# A nanobody against a Dialister cyclic nucleotide-binding protein

The target is a cyclic nucleotide-binding domain-containing protein from Dialister, possibly a single domain of it. Its site is largely helical, with contributions from strands and loops.

Target sequence: MNHKNYEGLPLFRDMEESRIREILLTAGCYIRNFKKGNYIYEENEIIRSIGLILSGHVYMIREDLWGEKDILVRMGRGELFGENFACSPHPASSVTFYAQEEAEVLFIPYDRLLRHAGDGDVLVFIKNLIAMMTSKSQELMRKINVISRKSLRAKIQCFLSMEAEKAGSCDFTIPFSREDMAEYICANRSALSRELRAMEKDGLITLQGRKCHILQK

Starting nanobody, numbered sequentially: EVKLVESGGGLVQPGGSLRLSCAASGFSVSLASMAWYRQTPGKQRDLVADIVPSGRTAYGDSVKGRFTISRDNTKNTVYLQMNSLKPEDTAVYYCTAWYRVSPETVNVRGSWGQGTQVTVSS

The two are predicted to dock like this:
Amino acid sequence: MNHKNYEGLPLFRDMEESRIREILLTAGCYIRNFKKGNYIYEENEIIRSIGLILSGHVYMIREDLWGEKDILVRMGRGELFGENFACSPHPASSVTFYAQEEAEVLFIPYDRLLRHAGDGDVLVFIKNLIAMMTSKSQELMRKINVISRKSLRAKIQCFLSMEAEKAGSCDFTIPFSREDMAEYICANRSALSRELRAMEKDGLITLQGRKCHILQK
Amino acid sequence: EVKLVESGGGLVQPGGSLRLSCAASGFSVSLASMAWYRQTPGKQRDLVADIVPSGRTAYGDSVKGRFTISRDNTKNTVYLQMNSLKPEDTAVYYCTAWYRVSPETVNVRGSWGQGTQVTVSS
Repeated sequence: MNHKNYEGLPLFRDMEESRIREILLTAGCYIRNFKKGNYIYEENEIIRSIGLILSGHVYMIREDLWGEKDILVRMGRGELFGENFACSPHPASSVTFYAQEEAEVLFIPYDRLLRHAGDGDVLVFIKNLIAMMTSKSQELMRKINVISRKSLRAKIQCFLSMEAEKAGSCDFTIPFSREDMAEYICANRSALSRELRAMEKDGLITLQGRKCHILQK
Repeated sequence: EVKLVESGGGLVQPGGSLRLSCAASGFSVSLASMAWYRQTPGKQRDLVADIVPSGRTAYGDSVKGRFTISRDNTKNTVYLQMNSLKPEDTAVYYCTAWYRVSPETVNVRGSWGQGTQVTVSS
């Protein structure tokens, strides 16, 4: 296991290699590698370990009665999966986790991690893990807020308002291509483009590429 | 080659004692995290006790005060002393290890023994 695999991950921020080595052994965290197309966890499997993606992409999927795979969530480096089951009193998975490409995953065994929470270094690790879970939850809540709006314009206004808040300014760069933005807000790309132009015409915003200025009256 | 060989299981009356042994080869138990798990038919494996390289130990609530995990570094062996045994302790007991493949890496691998049966019955 290479120390650089953990570079930039909040879970290990401000940790020396010697502390990382000790925590991984004490808590029983281990790496597995998956080939493209490998199932990581299957539906109805008891999930006891949280996965942290070190490289590659993992898809959360559900198969319908005809064997078609519905992709529910796409996850990449630095994202957690399986925590909803591993940390739950009901650890049987309701979904399948699948390696879309060659993936490297750090598995964090929840029961063993908690067994050693009296160790100060392990406690810091747990606190960082909780912070990661909280951040994931907050992002999901933001997405729900956007997609639950009743009209396309309301979705766009909610999205742009949240981006302005993140930037601390009514002048900001939209961090998404139009295609990715349409997917995020659950809208048709052509409809999104037309509505953005209409909002410009109505004096609500100005756009130059991804640069956005919200016009307040 | 890493091997974990459990021994010491058997039939014992309630209130009795057994000592399980796990002889390890291919790595040093003093540099590994070692544990005992148990499994009752139709149920998932439960973590019974573990010992980390520093010598610190931890126990499951149902066995705390009755079971003791220890190691003998000269024999490269880990023990589970089981006292005041109850029928609920009946299970297959597995020795487990998490160890580094070399001193230069943080890479940890896991290994399991074949298990030894413990039966507590009147």

All structures here are predicted, and all outcomes are computed from them rather than measured.

## Trial 1: p.Trp98Val

Does p.Trp98Val, in CDR3, weaken predicted binding?

Prediction: Not weaker; stronger, in fact. This variant becomes the current lead.

Tryptophan lies against target Arg112, whereas valine meets target Gly28 and Tyr30. Binder Asp50 and Val52 gain contact with target His116, although backbone hydrogen bonds to target Arg21 disappear. The smaller side chain may let the surfaces settle together.

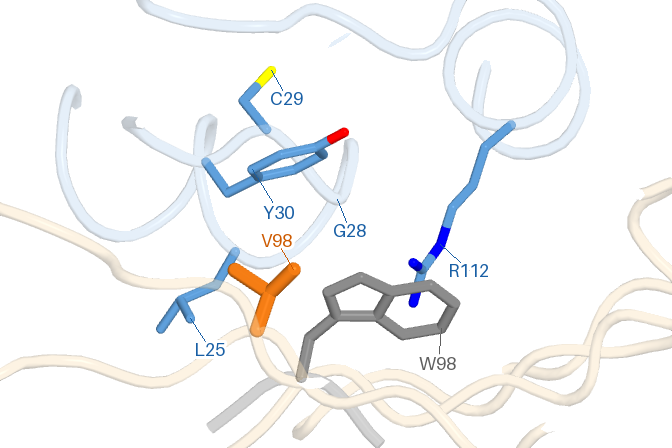
p.Trp98Val near target Gly28, Tyr30 and Arg112, with the old side chain gray, the new one orange and target residues blue. In every panel, a dashed line is a polar contact in that particular model; the text counts only contacts that most of the models share.

## Trial 2: p.Arg100Phe

Is the CDR3 variant p.Arg100Phe a poorer predicted binder than the current lead?

Prediction: No, a far better one, and it takes the lead.

Arginine holds its positive charge close to target Arg21. Phenylalanine keeps contact with that residue and also nestles against target Leu24 and Leu25. Relieving repulsion and covering these leucines probably outweighs losses elsewhere, including a salt bridge from binder Asp46 to target Arg48.

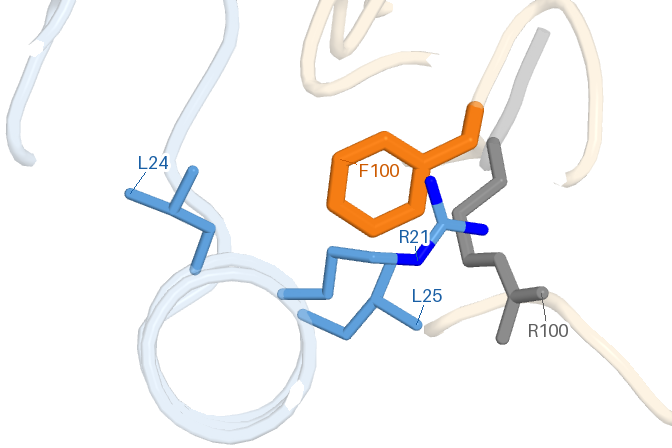
p.Arg100Phe beside target Arg21, Leu24 and Leu25.

## Trial 3: p.Glu104Met

Is p.Glu104Met, in CDR3, harmful or helpful?

Prediction: Neither, apparently. The current lead stays.

Glutamate only grazes target Glu17 and Arg21. Methionine reaches target Met1, but binder Val106 loses contact with target His3, perhaps an even exchange.

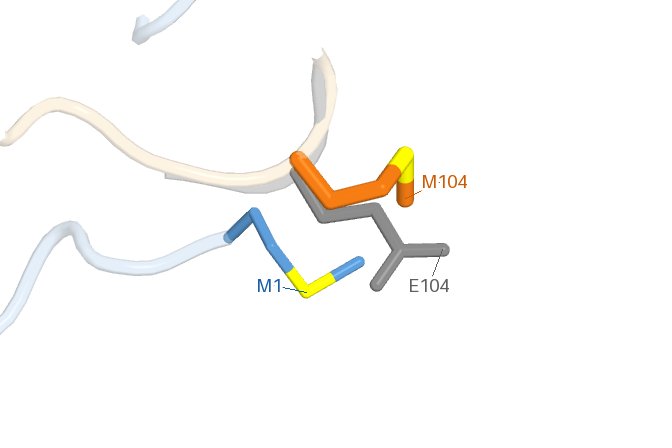
p.Glu104Met beside target Met1.

## Trial 4: p.Phe100Leu

Does p.Phe100Leu make for a weaker modelled binder?

Prediction: Not weaker, just about equivalent. Phenylalanine is kept.

Leucine retains target Arg21 and Leu25 but gives up Leu24, while binder Val106 gains contact with target Arg21. This CDR3 position seems to need an uncharged, hydrophobic side chain, not necessarily a ring.

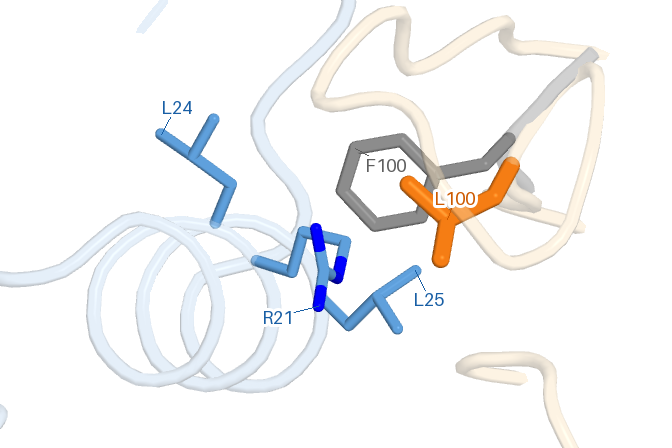
p.Phe100Leu with target Arg21, Leu24 and Leu25.

## Trial 5: p.Ser102Glu and p.Pro103Gln

Is a CDR3 variant with p.Ser102Glu and p.Pro103Gln expected to bind more poorly?

Prediction: No, about equally well. Neither mutation is kept.

Serine brushes target Arg21, and the proline backbone hydrogen-bonds to it. Neither replacement holds a lasting target contact, suggesting that this stretch contributes little.

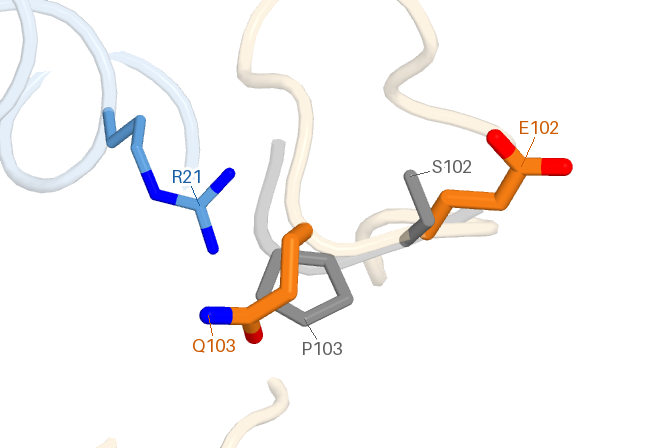
p.Ser102Glu and p.Pro103Gln with target Arg21.

## Trial 6: p.Arg56Ser

Does p.Arg56Ser, in CDR2, harm or help?

Prediction: Neither, it seems. Arginine stays.

The salt bridge to target Asp119 disappears, and serine hardly reaches target His116. A new salt bridge between binder Asp61 and target Arg115 may compensate, or the original may be worth little.

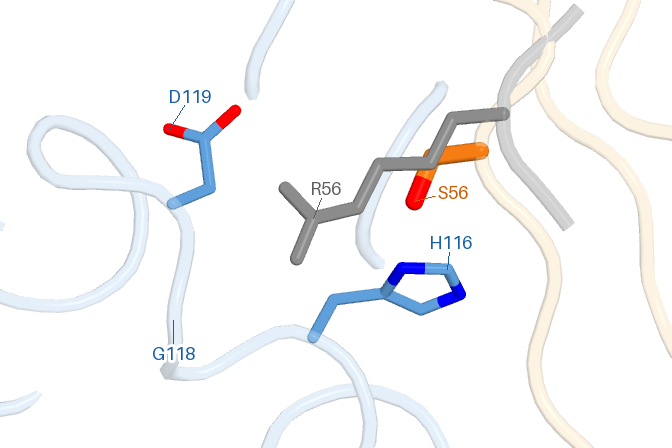
p.Arg56Ser with target His116, Gly118 and Asp119.

## Trial 7: p.Ser33Trp and p.Pro103Glu

Do p.Ser33Trp in CDR1 and p.Pro103Glu in CDR3 weaken predicted binding?

Prediction: Yes, greatly. Both are dropped.

Serine hydrogen-bonds to target Arg112 and the backbone of target Leu25. Tryptophan rests against target Leu25 and His116 without those bonds. Binder Asp50 also loses its salt bridge to target Arg112, and binder Val108 its backbone bond to target Ile31.

Glutamate lacks proline's backbone bond to target Arg21, but trial 5 tolerates that loss. Tryptophan's bulk is thus the likelier cause, though it is not tested alone.

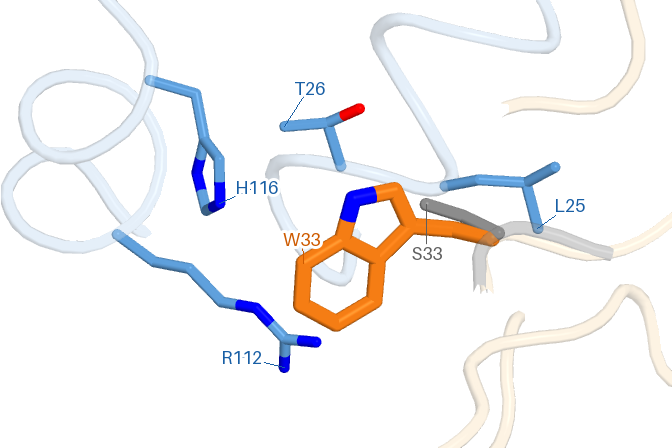
p.Ser33Trp near target Leu25, Arg112 and His116, with the old binder laid onto the new pose.

## Trial 8: p.Val106Leu and p.Gly110Glu

Is the CDR3 variant with p.Val106Leu and p.Gly110Glu a poorer modelled binder?

Prediction: No, a better one. Both mutations join the current lead.

Valine touches target His3 and Tyr6. The longer leucine keeps the packing and backbone hydrogen bond with Tyr6 and trades His3 for target Glu17, Ile20 and Arg21. Glutamate lies against target Tyr30, which glycine scarcely meets. Either mutation, or both, could explain the gain.

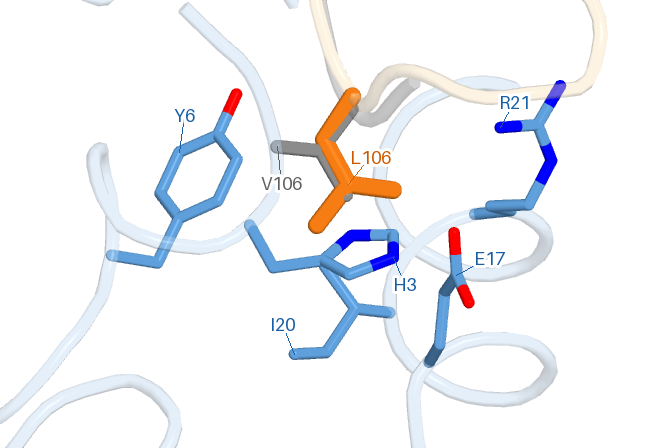
p.Val106Leu among target His3, Tyr6, Glu17, Ile20 and Arg21.

## Trial 9: p.Val98Tyr and p.Leu106Tyr

Is the CDR3 pair p.Val98Tyr and p.Leu106Tyr harmful or helpful?

Prediction: Very harmful, apparently. The current lead stands.

Binder Tyr98 touches target Tyr30 as well as Gly28. Binder Tyr106 gains target His3 but loses Glu17 and Ile20, and binder Val108 stops packing against target Ile31. The rings may fit poorly, but their effects cannot be separated.

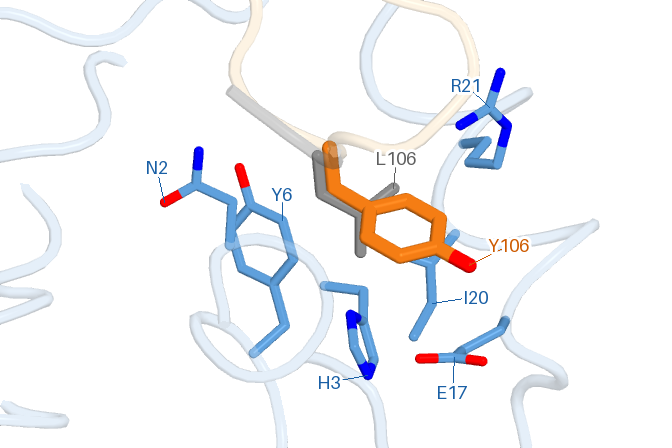
p.Leu106Tyr among target His3, Tyr6, Glu17, Ile20 and Arg21.

## Trial 10: p.Val98Gly

Might p.Val98Gly make this a weaker predicted binder?

Prediction: Not weaker, only comparable. Valine remains.

Glycine gives up target Gly28 and merely skims Leu25, while binder Val52 gains contact with target His116. This suggests that trial 1 owes more to removing tryptophan than to valine's own contacts.

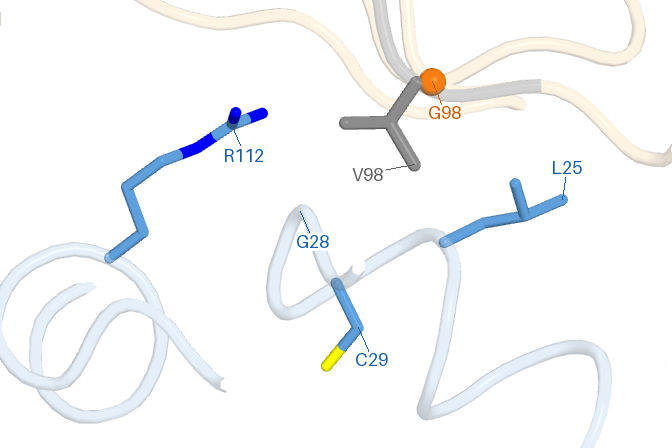
p.Val98Gly with target Leu25, Gly28, Cys29 and Arg112.

## Trial 11: p.Asp50Asn and p.Tyr99Asp

Do p.Asp50Asn in CDR2 and p.Tyr99Asp in CDR3 give a poorer modelled binder?

Prediction: Yes, a poorer one. Neither is carried forward.

Neutral asparagine still touches target His116 but loses the hydrogen bond to it and the salt bridge to target Arg112. The pose shifts, and binder Ser33 swaps its hydrogen bonds for one to target Thr26. Binder position 99 has little target contact either way, so the lost salt bridge is the likelier cause.

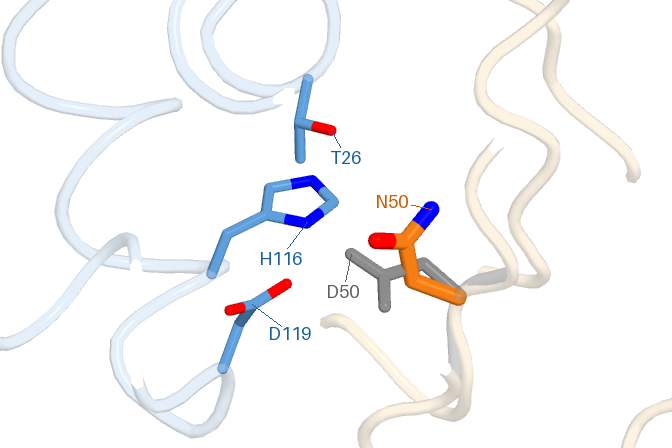
p.Asp50Asn near target Thr26, His116 and Asp119, with the old binder laid onto the new pose.

## Trial 12: p.Arg109Leu

Is p.Arg109Leu, in CDR3, a hindrance or a help?

Prediction: Neither, apparently. The current lead is unchanged.

Both side chains only brush target Tyr30 and Ile31, which may explain the tolerance. Binder Val108 loses contact with target Cys29 at no evident cost.

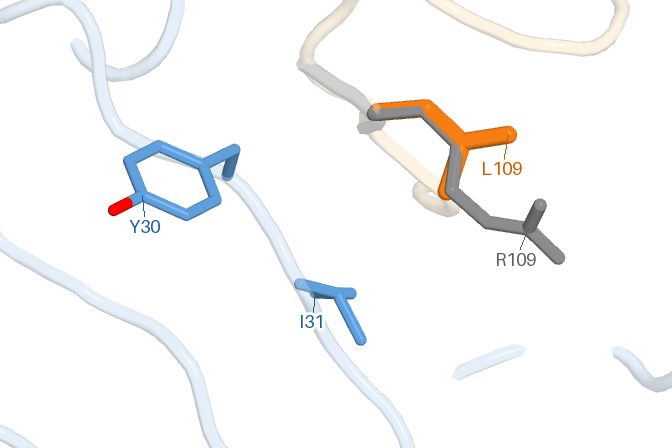
p.Arg109Leu beside target Tyr30 and Ile31.

## Trial 13: p.Asp50Leu

Does p.Asp50Leu weaken computed binding?

Prediction: Yes, by a wide margin. Aspartate stays.

Leucine sits against target His116 but can neither hydrogen-bond to it nor pair with the charge of target Arg112. Binder framework residue Leu47 also loses target Arg112 and Arg115. This lone mutation isolates position 50 and suggests that its carboxylate matters.

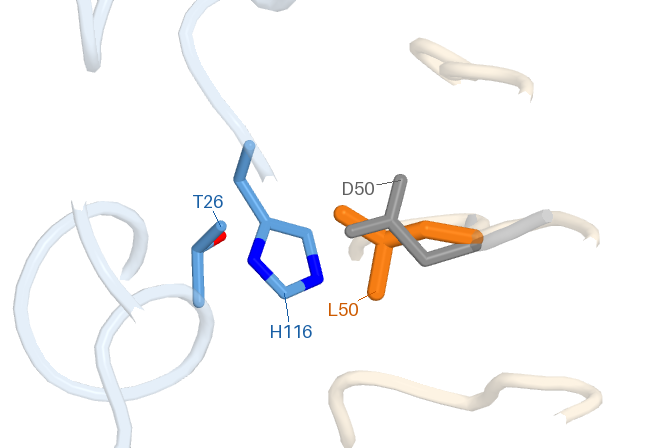
p.Asp50Leu near target Thr26 and His116, with the old binder laid onto the new pose.

## Trial 14: p.Asp50Tyr and p.Glu110Val

Is the variant with p.Asp50Tyr and p.Glu110Val a poorer predicted binder?

Prediction: Yes, far poorer. Both are set aside.

Tyrosine hydrogen-bonds to target His116 and touches Arg112, but forms no salt bridge, and binder Leu47 again loses its packing. Valine, like glutamate, lies against target Tyr30. Its share is unknown, but the missing charge at binder position 50 fits trials 11 and 13.

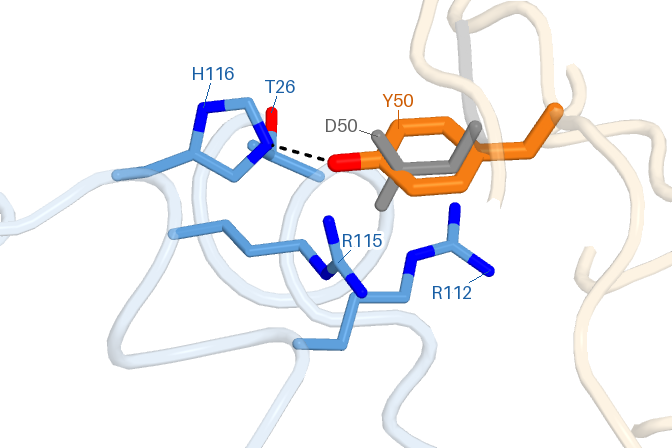
p.Asp50Tyr with target Thr26, Arg112, Arg115 and His116.

## Trial 15: p.Pro103Lys

Is p.Pro103Lys harmful or helpful?

Prediction: Neither, it appears. Proline is retained.

Lysine loses the backbone hydrogen bond to target Arg21 and makes only glancing contact. As in trial 5, that bond seems dispensable.

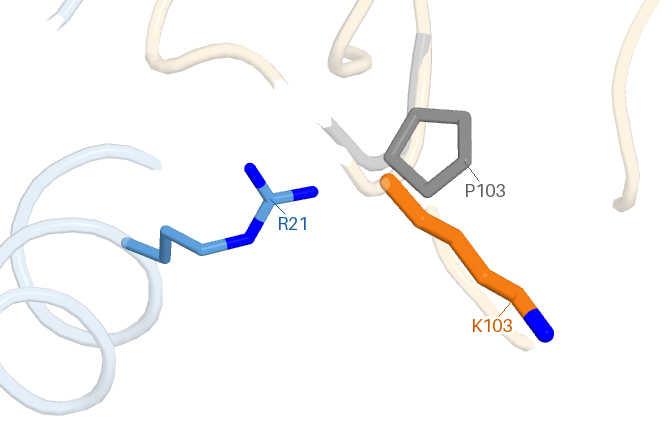
p.Pro103Lys beside target Arg21.

## Trial 16: p.Ala35Asp and p.Tyr59Asp

Do p.Ala35Asp in CDR1 and p.Tyr59Asp in CDR2 weaken modelled binding?

Prediction: Not weaker, just similar. The current lead holds.

Binder Asp35 forms a salt bridge with target Arg112, which alanine hardly reaches, while binder position 59 stays at the fringe of target Arg115. The contacts do not explain why the added bridge brings no gain.

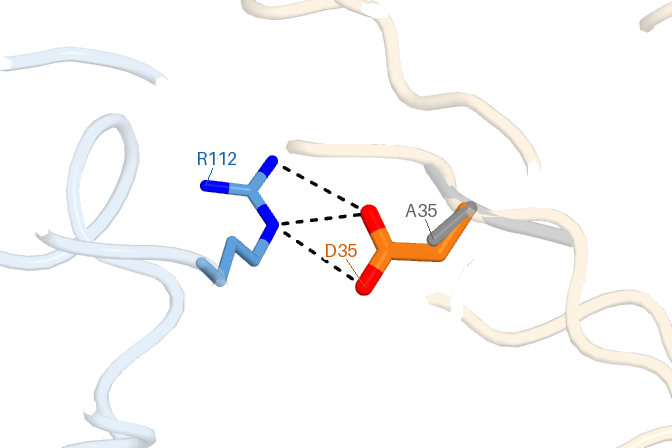
p.Ala35Asp beside target Arg112.

## The best design

The trial 8 variant, carrying p.Trp98Val, p.Arg100Phe, p.Val106Leu and p.Gly110Glu, is best overall. Its interface is confidently modelled, and it is predicted to bind far better than the start.

Final sequence: EVKLVESGGGLVQPGGSLRLSCAASGFSVSLASMAWYRQTPGKQRDLVADIVPSGRTAYGDSVKGRFTISRDNTKNTVYLQMNSLKPEDTAVYYCTAVYFVSPETLNVRESWGQGTQVTVSS

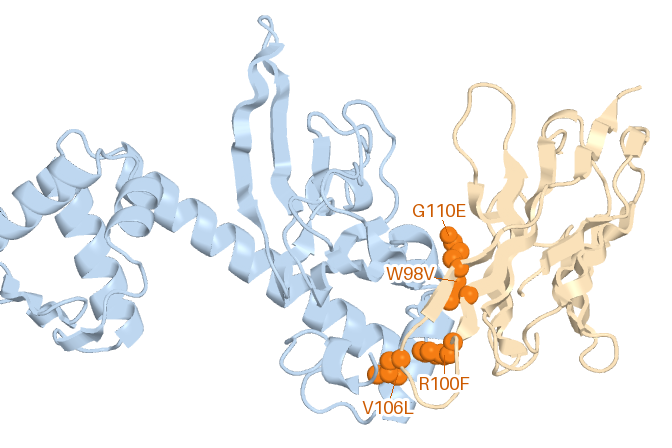
The final complex, with the target pale blue, the binder pale orange and side chains that differ from the start as orange spheres.

## What this target wants

The predictions favor a polar anchor: binder Asp50 paired with target Arg112 and His116, and a small Ser33 hydrogen-bonding to target Arg112 and the Leu25 backbone.

In CDR3, they favor valine or glycine at 98 and phenylalanine or leucine at 100, over target Arg21 and Leu25. Binder Leu106, against target Tyr6 and Ile20, is favored jointly with Glu110, against target Tyr30. Binder Val108, never varied, pairs its backbone with target Ile31. Binder positions 56, 102 to 104 and 109 appear more forgiving.

The predictions argue against a neutral residue at binder position 50, arginine at 100 and tryptophan at 98. Large rings at 33 and 106 also look best avoided, although that evidence comes only from paired mutations.